# A minibinder interface on mitochondrial dimethyladenosine transferase 1

## The starting design

The starting design is a 63-residue minibinder that lays two helices against mitochondrial dimethyladenosine transferase 1 from Onchocercidae. All structures and changes in binding described here come from computation rather than experiment.

Target sequence: YVTFQVVEKVCRRIFNYRQKYVIKGVRSLYPKELAKDLADDLLERCRIDPTTTAICLGVEQFADVCYIYEEHCRKYPGVFLYEHSNQDRTLEELASLPNAIPPPNPFDKEFPSEGVKFSDAAALFHE

Starting binder sequence: PNQAELDPMAKPAAIGISNAFDEADEEGEMTPAIDRKLLASIRDLYETIMGQFELRERLAAEQ

Co-folded model of the target and the binder:
């Protein structure tokens, strides 16, 4: 469950570096102070070799990348608004703007914070 | 090229995305026409991704 805006952003960044190692495109999703740690975490959790090229990713791998990136955007306000082409604004400045995190999952009621367990997510979509 | 031989997982939407970026590199910028092609390809991939998540949710619920 990811927003279209996250998928679009990930696609645009990753495929801008489509013939390079995937780690390069993934690092460009994050401000410099977070890029190493969060890019490494993303690829480890997705079980993607950092030296895989972006063009070689399967749809399921790409889905996992988008899922983890959206999680990071919720944990680190401002990452969602970060644009690699515009590095004039600091993460602190971005975090203070409206929409500094992705919109909540429409199936989360008043408890969006914990991360949705696999079984909990399935129950929400069956309703 | 060897892309098809090295990557049997390549999908039409991912290829369309790559082709749009190749066109932008040749033009030197992301023109509005190229961006429309790119966005259409991204939308197709997004629908595929959402289908993958829906399938995973359904299988988990049946266990």
């Amino acid at each position: 469950y990811v927003t279209f805006q996250v998928v679009e952003k990930v696609c645009r960044r990753i495929f801008n570096y489509r013939q390079k190692y995937v780690i390069k495109g993934v690092r460009s999703l994050y401000p410099k102070e977070l890029a190493k740690d969060l890019a490494d975490d993303l690829l480890e959790r997705c079980r993607i070799d950092p030296t895989t090229t972006a063009i070689c990713l399967g749809v399921e791998q790409f889905a996992d990348v988008c899922y983890i990136y959206e999680e990071h955007c919720r944990k680190y306000p401002g990452v969602f608004l970060y644009e690699h082409s515009n590095q004039d604004r600091t993460l602190e400045e971005l975090a203070s703007l409206p929409n500094a995190i992705p919109p909540p999952n429409p199936f989360d009621k008043e408890f969006p914070s914990e991360g949705v367990k696999f079984s909990d997510a399935a129950a929400l979509f069956h309703e | 090229p060897n892309q098809a031989e090295l990557d049997p997982m390549a999908k039409p939407a991912a290829i369309g995305i790559s082709n749009a970026f190749d066109e932008a590199d040749e033009e030197g910028e992301m023109t509005p026409a190229i961006d429309r092609k790119l966005l259409a390809s991204i939308r197709d991939l997004y629908e595929t991704i959402m289908g993958q998540f829906e399938l995973r949710e359904r299988l988990a619920a049946e266990q």

On binder helix 1, I17 and F21 cover target F15, and F21 also reaches target R12, N16 and R18. Binder D22 and D25 form salt bridges with that same R18. On helix 2, binder D35 pairs with target R12, while I42, L45, Y46, I49, M50 and F53 line a largely nonpolar surface that includes target Y1, F4, V7, C11, V59, F62 and A63.

Each step makes one or two substitutions in the parent sequence, the best binder up to that point, and is judged against it.

## The V59 edge and the central face

Step 1 evaluates D7Q with P8A, and this binder is predicted to bind far more strongly than the parent sequence. Binder D7 has no lasting contact, whereas Q7 rests against target V59 and hydrogen-bonds to its backbone. Position 8 stays off the target, but binder Q3 now meets target E60, and binder A14 and S18 meet target F15. Glutamine's longer reach and the removal of a helix-disrupting proline may both help, though their effects cannot be separated. Both substitutions are carried forward.

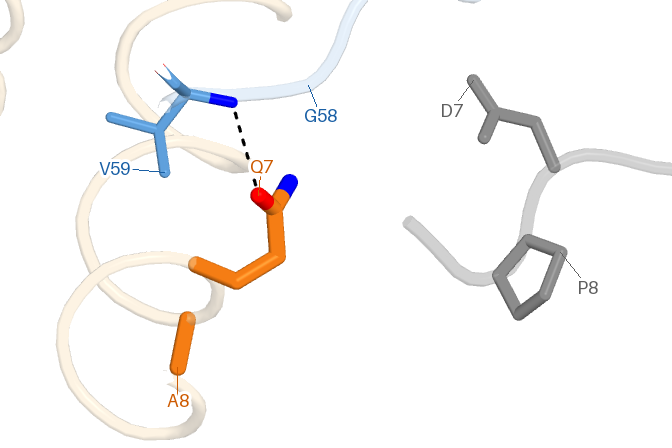
D7Q and P8A near target G58 and V59, with the old binder laid onto the new pose, old side chains in gray, new ones in orange and target residues in blue. Here and below, any dashes link polar atoms that lie close in one sampled model; a bond that most other predictions lack is treated as absent in the text.

In the I42L variant of step 2, the modelled bond with the target is weaker than in the parent sequence. Leucine touches the same target residues as isoleucine, F4, E8 and C11, but binder A14 loses target F15 and binder L39 loses target E8. Other contacts form, including a hydrogen bond from binder Y46 to the target V2 backbone, without making up the difference. The β-branched shape of isoleucine may seat the helix better, and I42 stays.

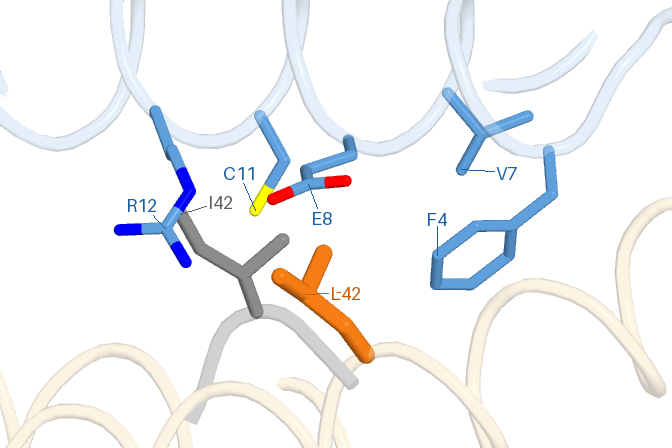
I42L among target F4, V7, E8, C11 and R12.

Should the binder carry Q52E, as in step 3, its affinity is expected to hold about steady. Binder Q52 lies against target V59, E60 and A63. Glutamate keeps the latter two while placing its negative charge close to that of E60, apparently at little cost. The parent sequence is retained.

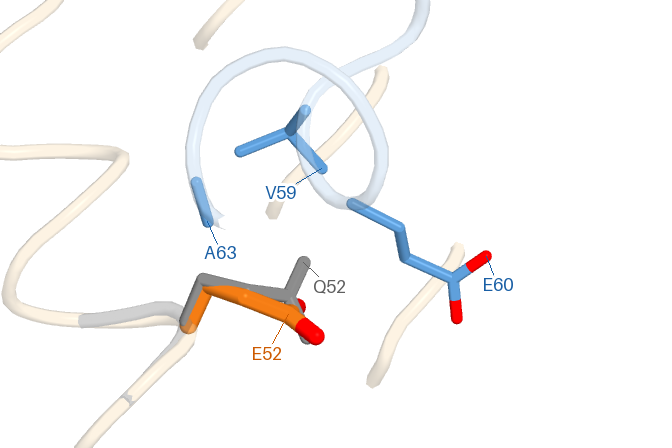
Q52E beside target V59, E60 and A63, with the old binder laid onto the new pose.

Step 4, F21Y, amounts to a neutral substitution for predicted binding. The ring still covers target F15, N16 and R18, and a hydrogen bond to the target R12 backbone replaces the packing against that residue. Either aromatic side chain seems to serve, and F21 is kept.

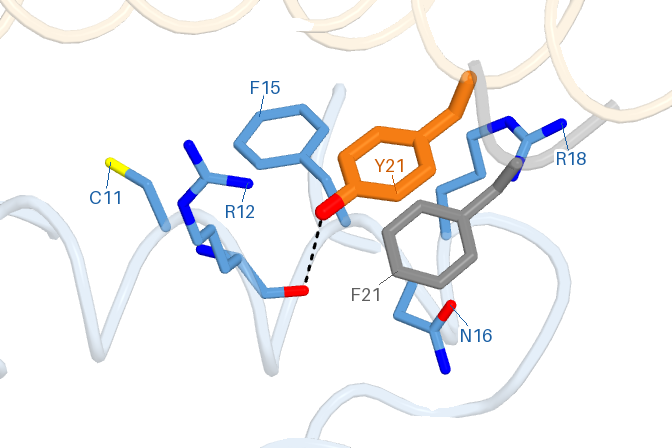
F21Y with target C11, R12, F15, N16 and R18.

Step 5 combines Q7E and A14Q: essentially no change in computed binding. Binder E7 preserves the contacts of Q7 with target V59. Binder Q14 keeps alanine's contact with target F15, extends to F62 and hydrogen-bonds to the L57 backbone, while binder R56 gains a salt bridge with target E60. These additions bring no net benefit, and neither substitution is adopted.

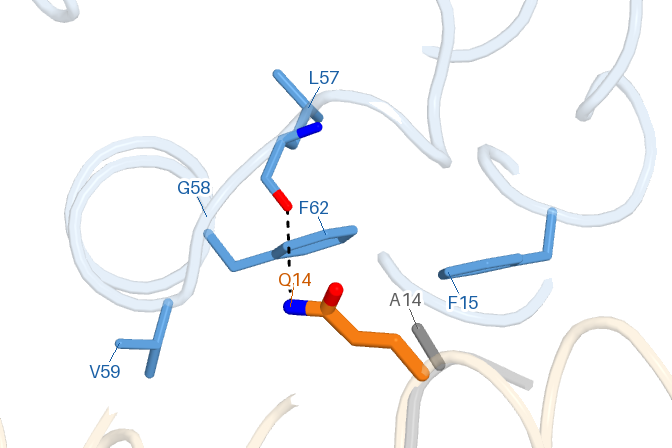
A14Q with target F15, L57, G58, V59 and F62.

## Helix 2 and the acidic patch at E60

Step 6 places L39Q and R56E on the binder, and predicted binding is down relative to the parent sequence. Binder L39 sits against target E8, whereas glutamine only grazes target F4, E8 and R12. Binder R56 forms a salt bridge with target D64 and a hydrogen bond to the E60 backbone; glutamate gives up both and brings a like charge near E60. Charge reversal is a plausible cause, but looser packing may contribute. The pair is dropped.

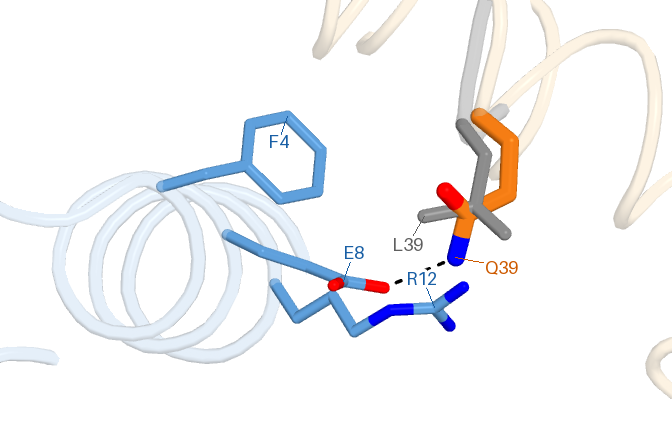
L39Q near target F4, E8 and R12.

Step 7 evaluates Q52L, which is modelled to bind more weakly than the parent sequence. Leucine keeps target V59 and E60 but not A63, and the binder shifts. Helix 2 gains contacts with target V2 and V7, while binder Q7 loses its hydrogen bond to target V59, and binder A14 and S18 leave target F15. Since glutamate is tolerated, position 52 seems to suit a polar side chain of glutamine's shape. Q52 stays.

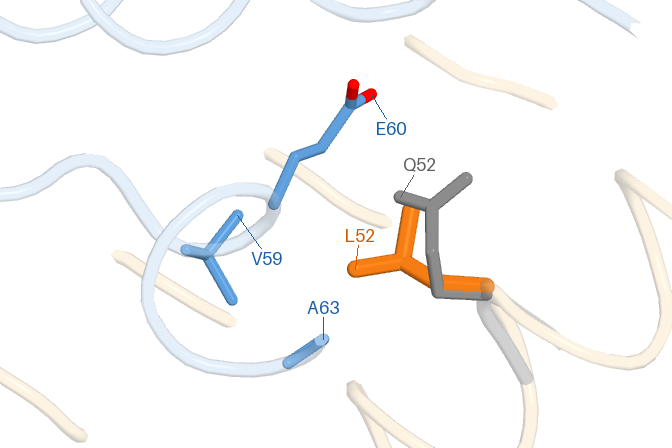
Q52L beside target V59, E60 and A63, with the old binder laid onto the new pose.

In the L38V and R56G variant of step 8, the computed interaction is weaker than in the parent sequence. The shorter valine hardly reaches target R12, which L38 lies against, and glycine abandons the bonds of R56 to target E60 and D64. Glycine also tends to destabilize helices, but the loss cannot be assigned to either substitution alone. Neither is kept.

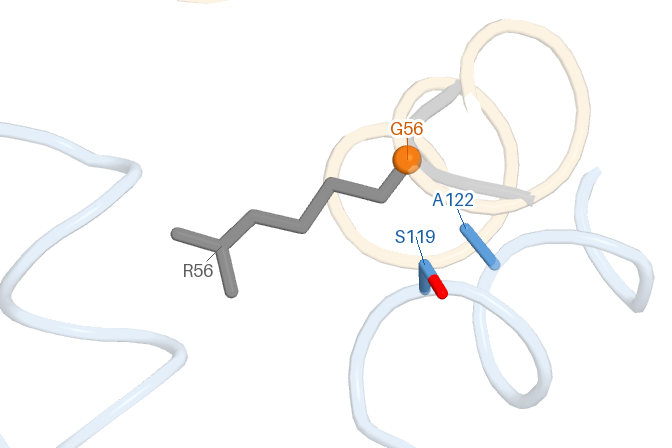
R56G with target S119 and A122, with the old binder laid onto the new pose.

## Helix 1 and the basic residues R12 and R18

Should the binder carry P12A, as in step 9, its affinity is predicted to rise. Neither proline nor alanine at this position engages the target, and the only new contact is a distant salt bridge between binder R56 and target E60. That bridge also forms in step 5 without a net gain, so the contacts explain little. More likely, alanine steadies helix 1 by restoring the backbone NH that proline lacks. P12A joins the parent sequence.

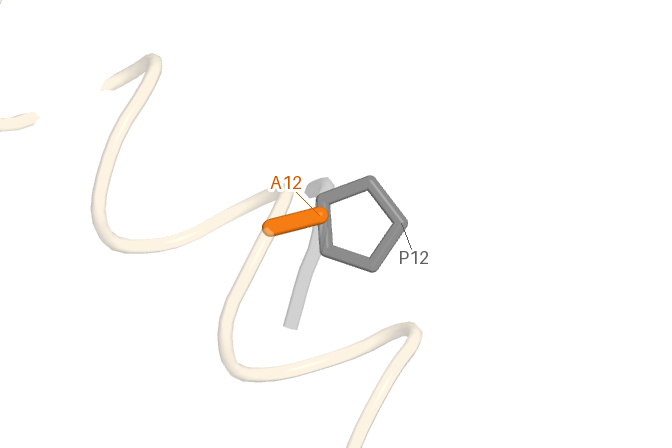
P12A, with no target residue close enough to be drawn.

Step 10, L38W with A61E, represents a large downgrade to predicted binding. Binder L38 only brushes target R12 in the current parent sequence, whereas tryptophan presses against both E8 and R12. The salt bridge from binder D35 to target R12 disappears, suggesting that the bulky ring disturbs it. Position 61 stays clear of the target with either residue, although an indirect effect is possible. Both substitutions are discarded.

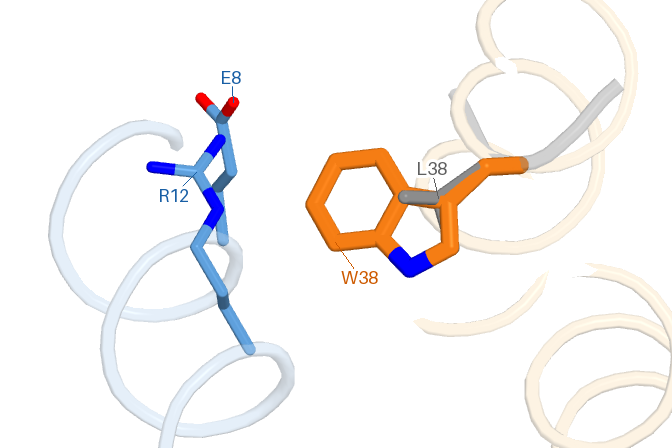
L38W against target E8 and R12, with the old binder laid onto the new pose.

Step 11 introduces D22P: a far worse binder by computation. Binder D22 pairs with target R18, and with proline in its place the complex can no longer be modelled reliably. Proline removes the charge and probably distorts helix 1 next to binder F21. D22 is retained.

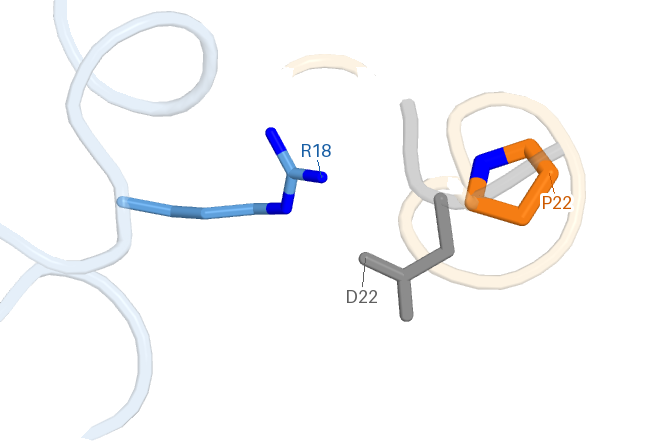
D22P near target R18, with the variant laid onto the earlier design's pose.

## The F4 surface and the margins of F15

Step 12 puts D22Y and Y46L on the binder, and predicted binding is sharply down. No dependable binding arrangement emerges, so the new contacts are unknown. Tyrosine cannot reproduce the salt bridge from binder D22 to target R18, and leucine lacks the ring that Y46 lays over target F4 and V7. Either loss could be responsible, and the parent sequence stands.

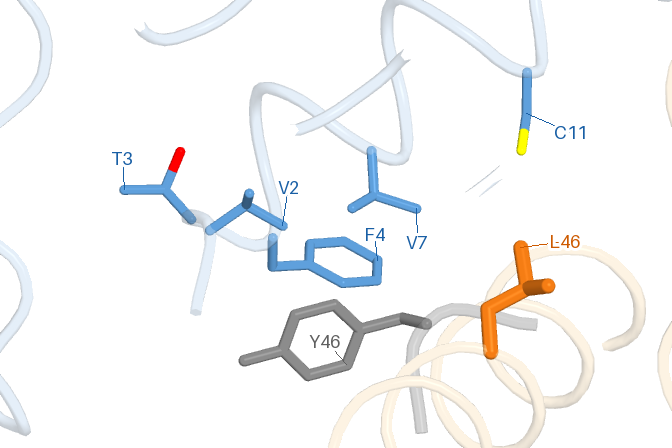
Y46L near target V2, T3, F4, V7 and C11, with the variant laid onto the earlier design's pose.

Step 13 evaluates I42D with T48E, and this binder is expected to bind far more weakly than the parent sequence. Its placement on the target is uncertain. Binder I42 nestles among target F4, E8 and C11, where aspartate would probably be partly buried beside another acid. Binder T48 only skims target V59, making I42D the likelier cause, though it is not tested alone. Neither is carried forward.

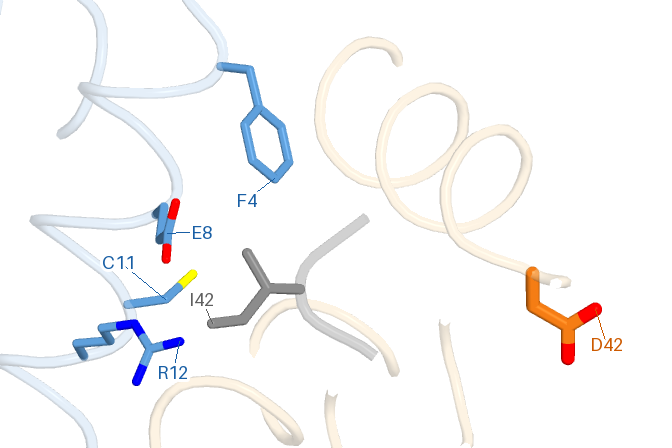
I42D near target F4, E8, C11 and R12, with the variant laid onto the earlier design's pose.

In the A14E variant of step 14, modelled binding is weaker than in the parent sequence. Glutamate extends alanine's contact with target F15 to F62, but binder I17 loses target C11. The similarly sized glutamine is tolerated alongside Q7E in step 5, which suggests that the difficulty is a charge against these aromatic rings. A14 stays.

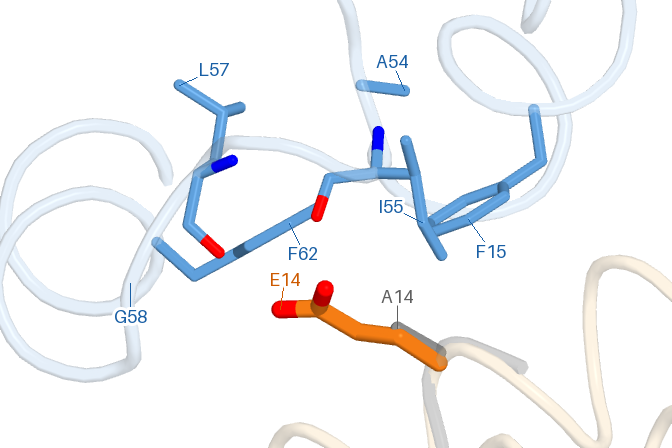
A14E with target F15, A54, I55, L57, G58 and F62.

Should the binder carry D25A, as in step 15, its predicted affinity remains about the same. Alanine gives up the salt bridge to target R18 and makes only glancing contact with it. The bridge appears dispensable, perhaps because binder D22 already pairs with that arginine. The parent sequence is unchanged.

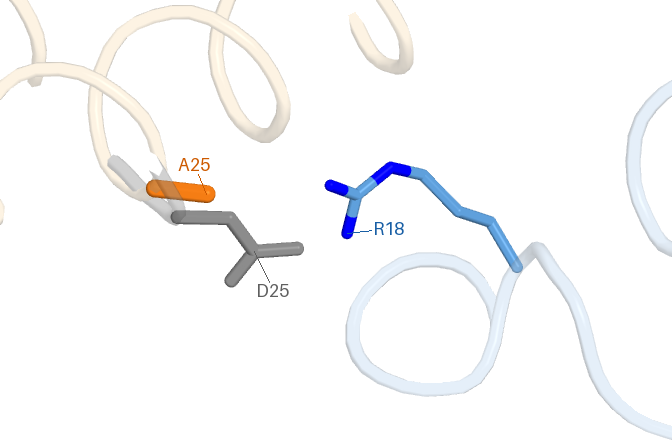
D25A beside target R18.

Step 16, Y46W with R56E, counts as a downgrade to computed binding. Tryptophan keeps the contacts of Y46 with target F4 and V7 and adds a hydrogen bond to the V2 backbone. Glutamate replaces the salt bridges from binder R56 to target E60 and D64 with a like charge near E60, and binder Q52 loses target E60 and A63. The result echoes step 6 and points toward R56E, without clearing tryptophan. Both are dropped.

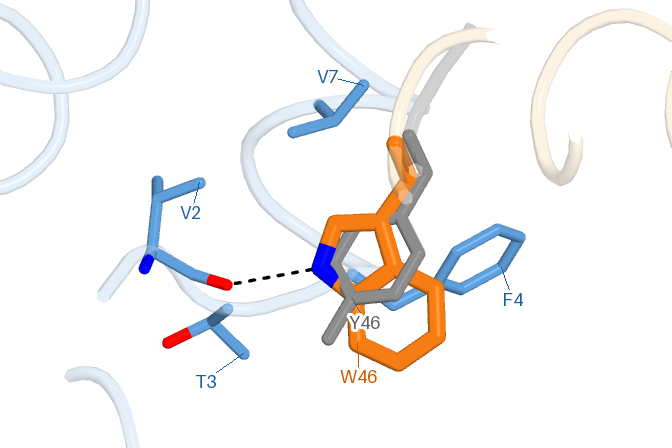
Y46W with target V2, T3, F4 and V7.

Step 17 introduces S18E: a worse binder in the prediction. Serine lightly touches target F15 and R18; glutamate does the same and also grazes target I55, forming no salt bridge despite the nearby arginine. These contacts do not explain the decline, and S18 is kept.

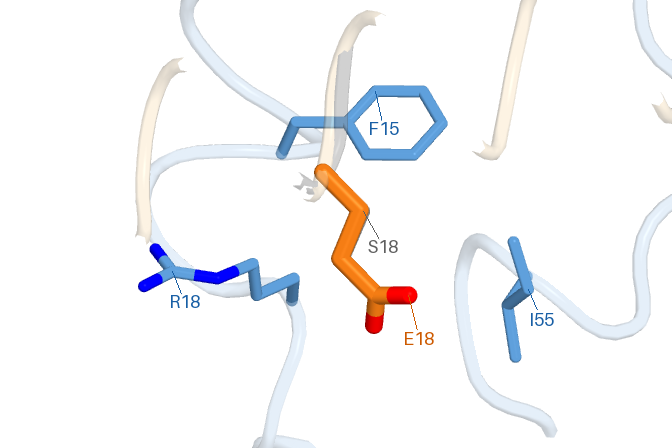
S18E near target F15, R18 and I55.

Step 18 places A10I and R43Y on the binder, and expected binding is far below that of the parent sequence. Isoleucine extends the contact of A10 from target V59 to F62, and tyrosine lies against target F4 as R43 does. No contact is lost, so the cause is unclear, although crowding by the bulkier side chains is possible. Neither is adopted.

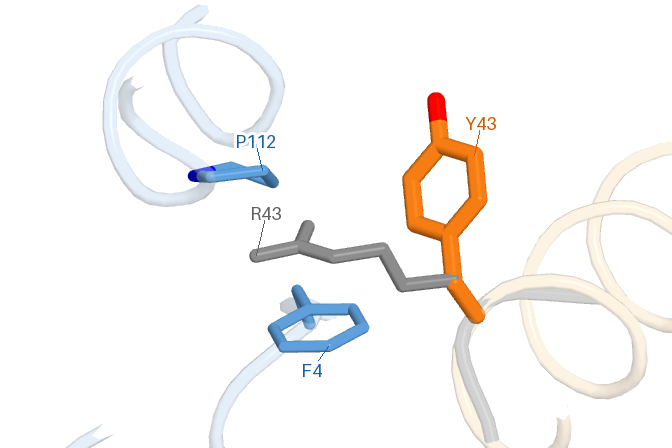
R43Y with target F4 and P112, with the old binder laid onto the new pose.

## What the target wants from a binder

The best design is the step 9 variant, carrying D7Q, P8A and P12A. It is predicted to bind far more strongly than the starting design, with a confidently modelled interface.

Final binder sequence: PNQAELQAMAKAAAIGISNAFDEADEEGEMTPAIDRKLLASIRDLYETIMGQFELRERLAAEQ

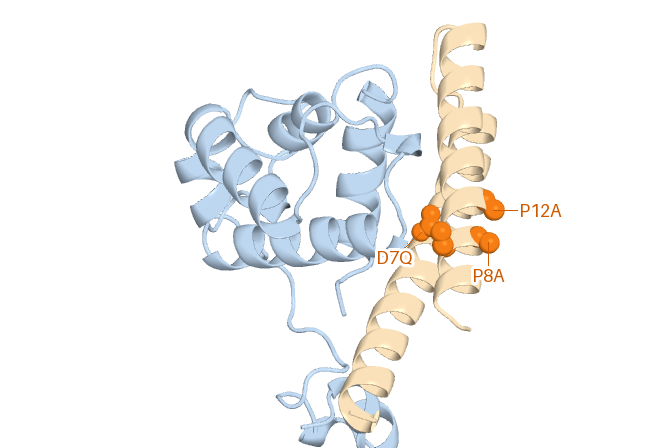
The whole final complex, with the target in pale blue, the binder in pale orange and the side chains that differ from the start as orange spheres.

The predictions favor a binder with a closely fitted nonpolar face and a helix 1 free of prolines at positions 8, 12 and 22. Binder I17 and an aromatic residue at 21, either F or Y, cover target F15. Isoleucine at binder position 42 is preferred to leucine against target F4, E8 and C11, with Y46 over target F4 and V7. Binder L45, I49, M50 and F53 complete this face, although they are never varied.

Around that face, the predictions favor Q or E at binder position 7 to reach the target V59 backbone, and Q or E rather than L at 52. They also favor keeping binder D22 opposite target R18, D35 opposite target R12, and R56 opposite target E60 and D64, while D25 can be spared. The evidence for D35 is indirect, and R56 is changed only in paired substitutions.

The predictions disfavor glutamate at binder positions 14 and 18, near target F15. Paired substitutions also argue, less conclusively, against an acid at 42 or 56 and against added bulk at 10, 38 or 43. Extra contacts alone do not reliably improve predicted binding to this target.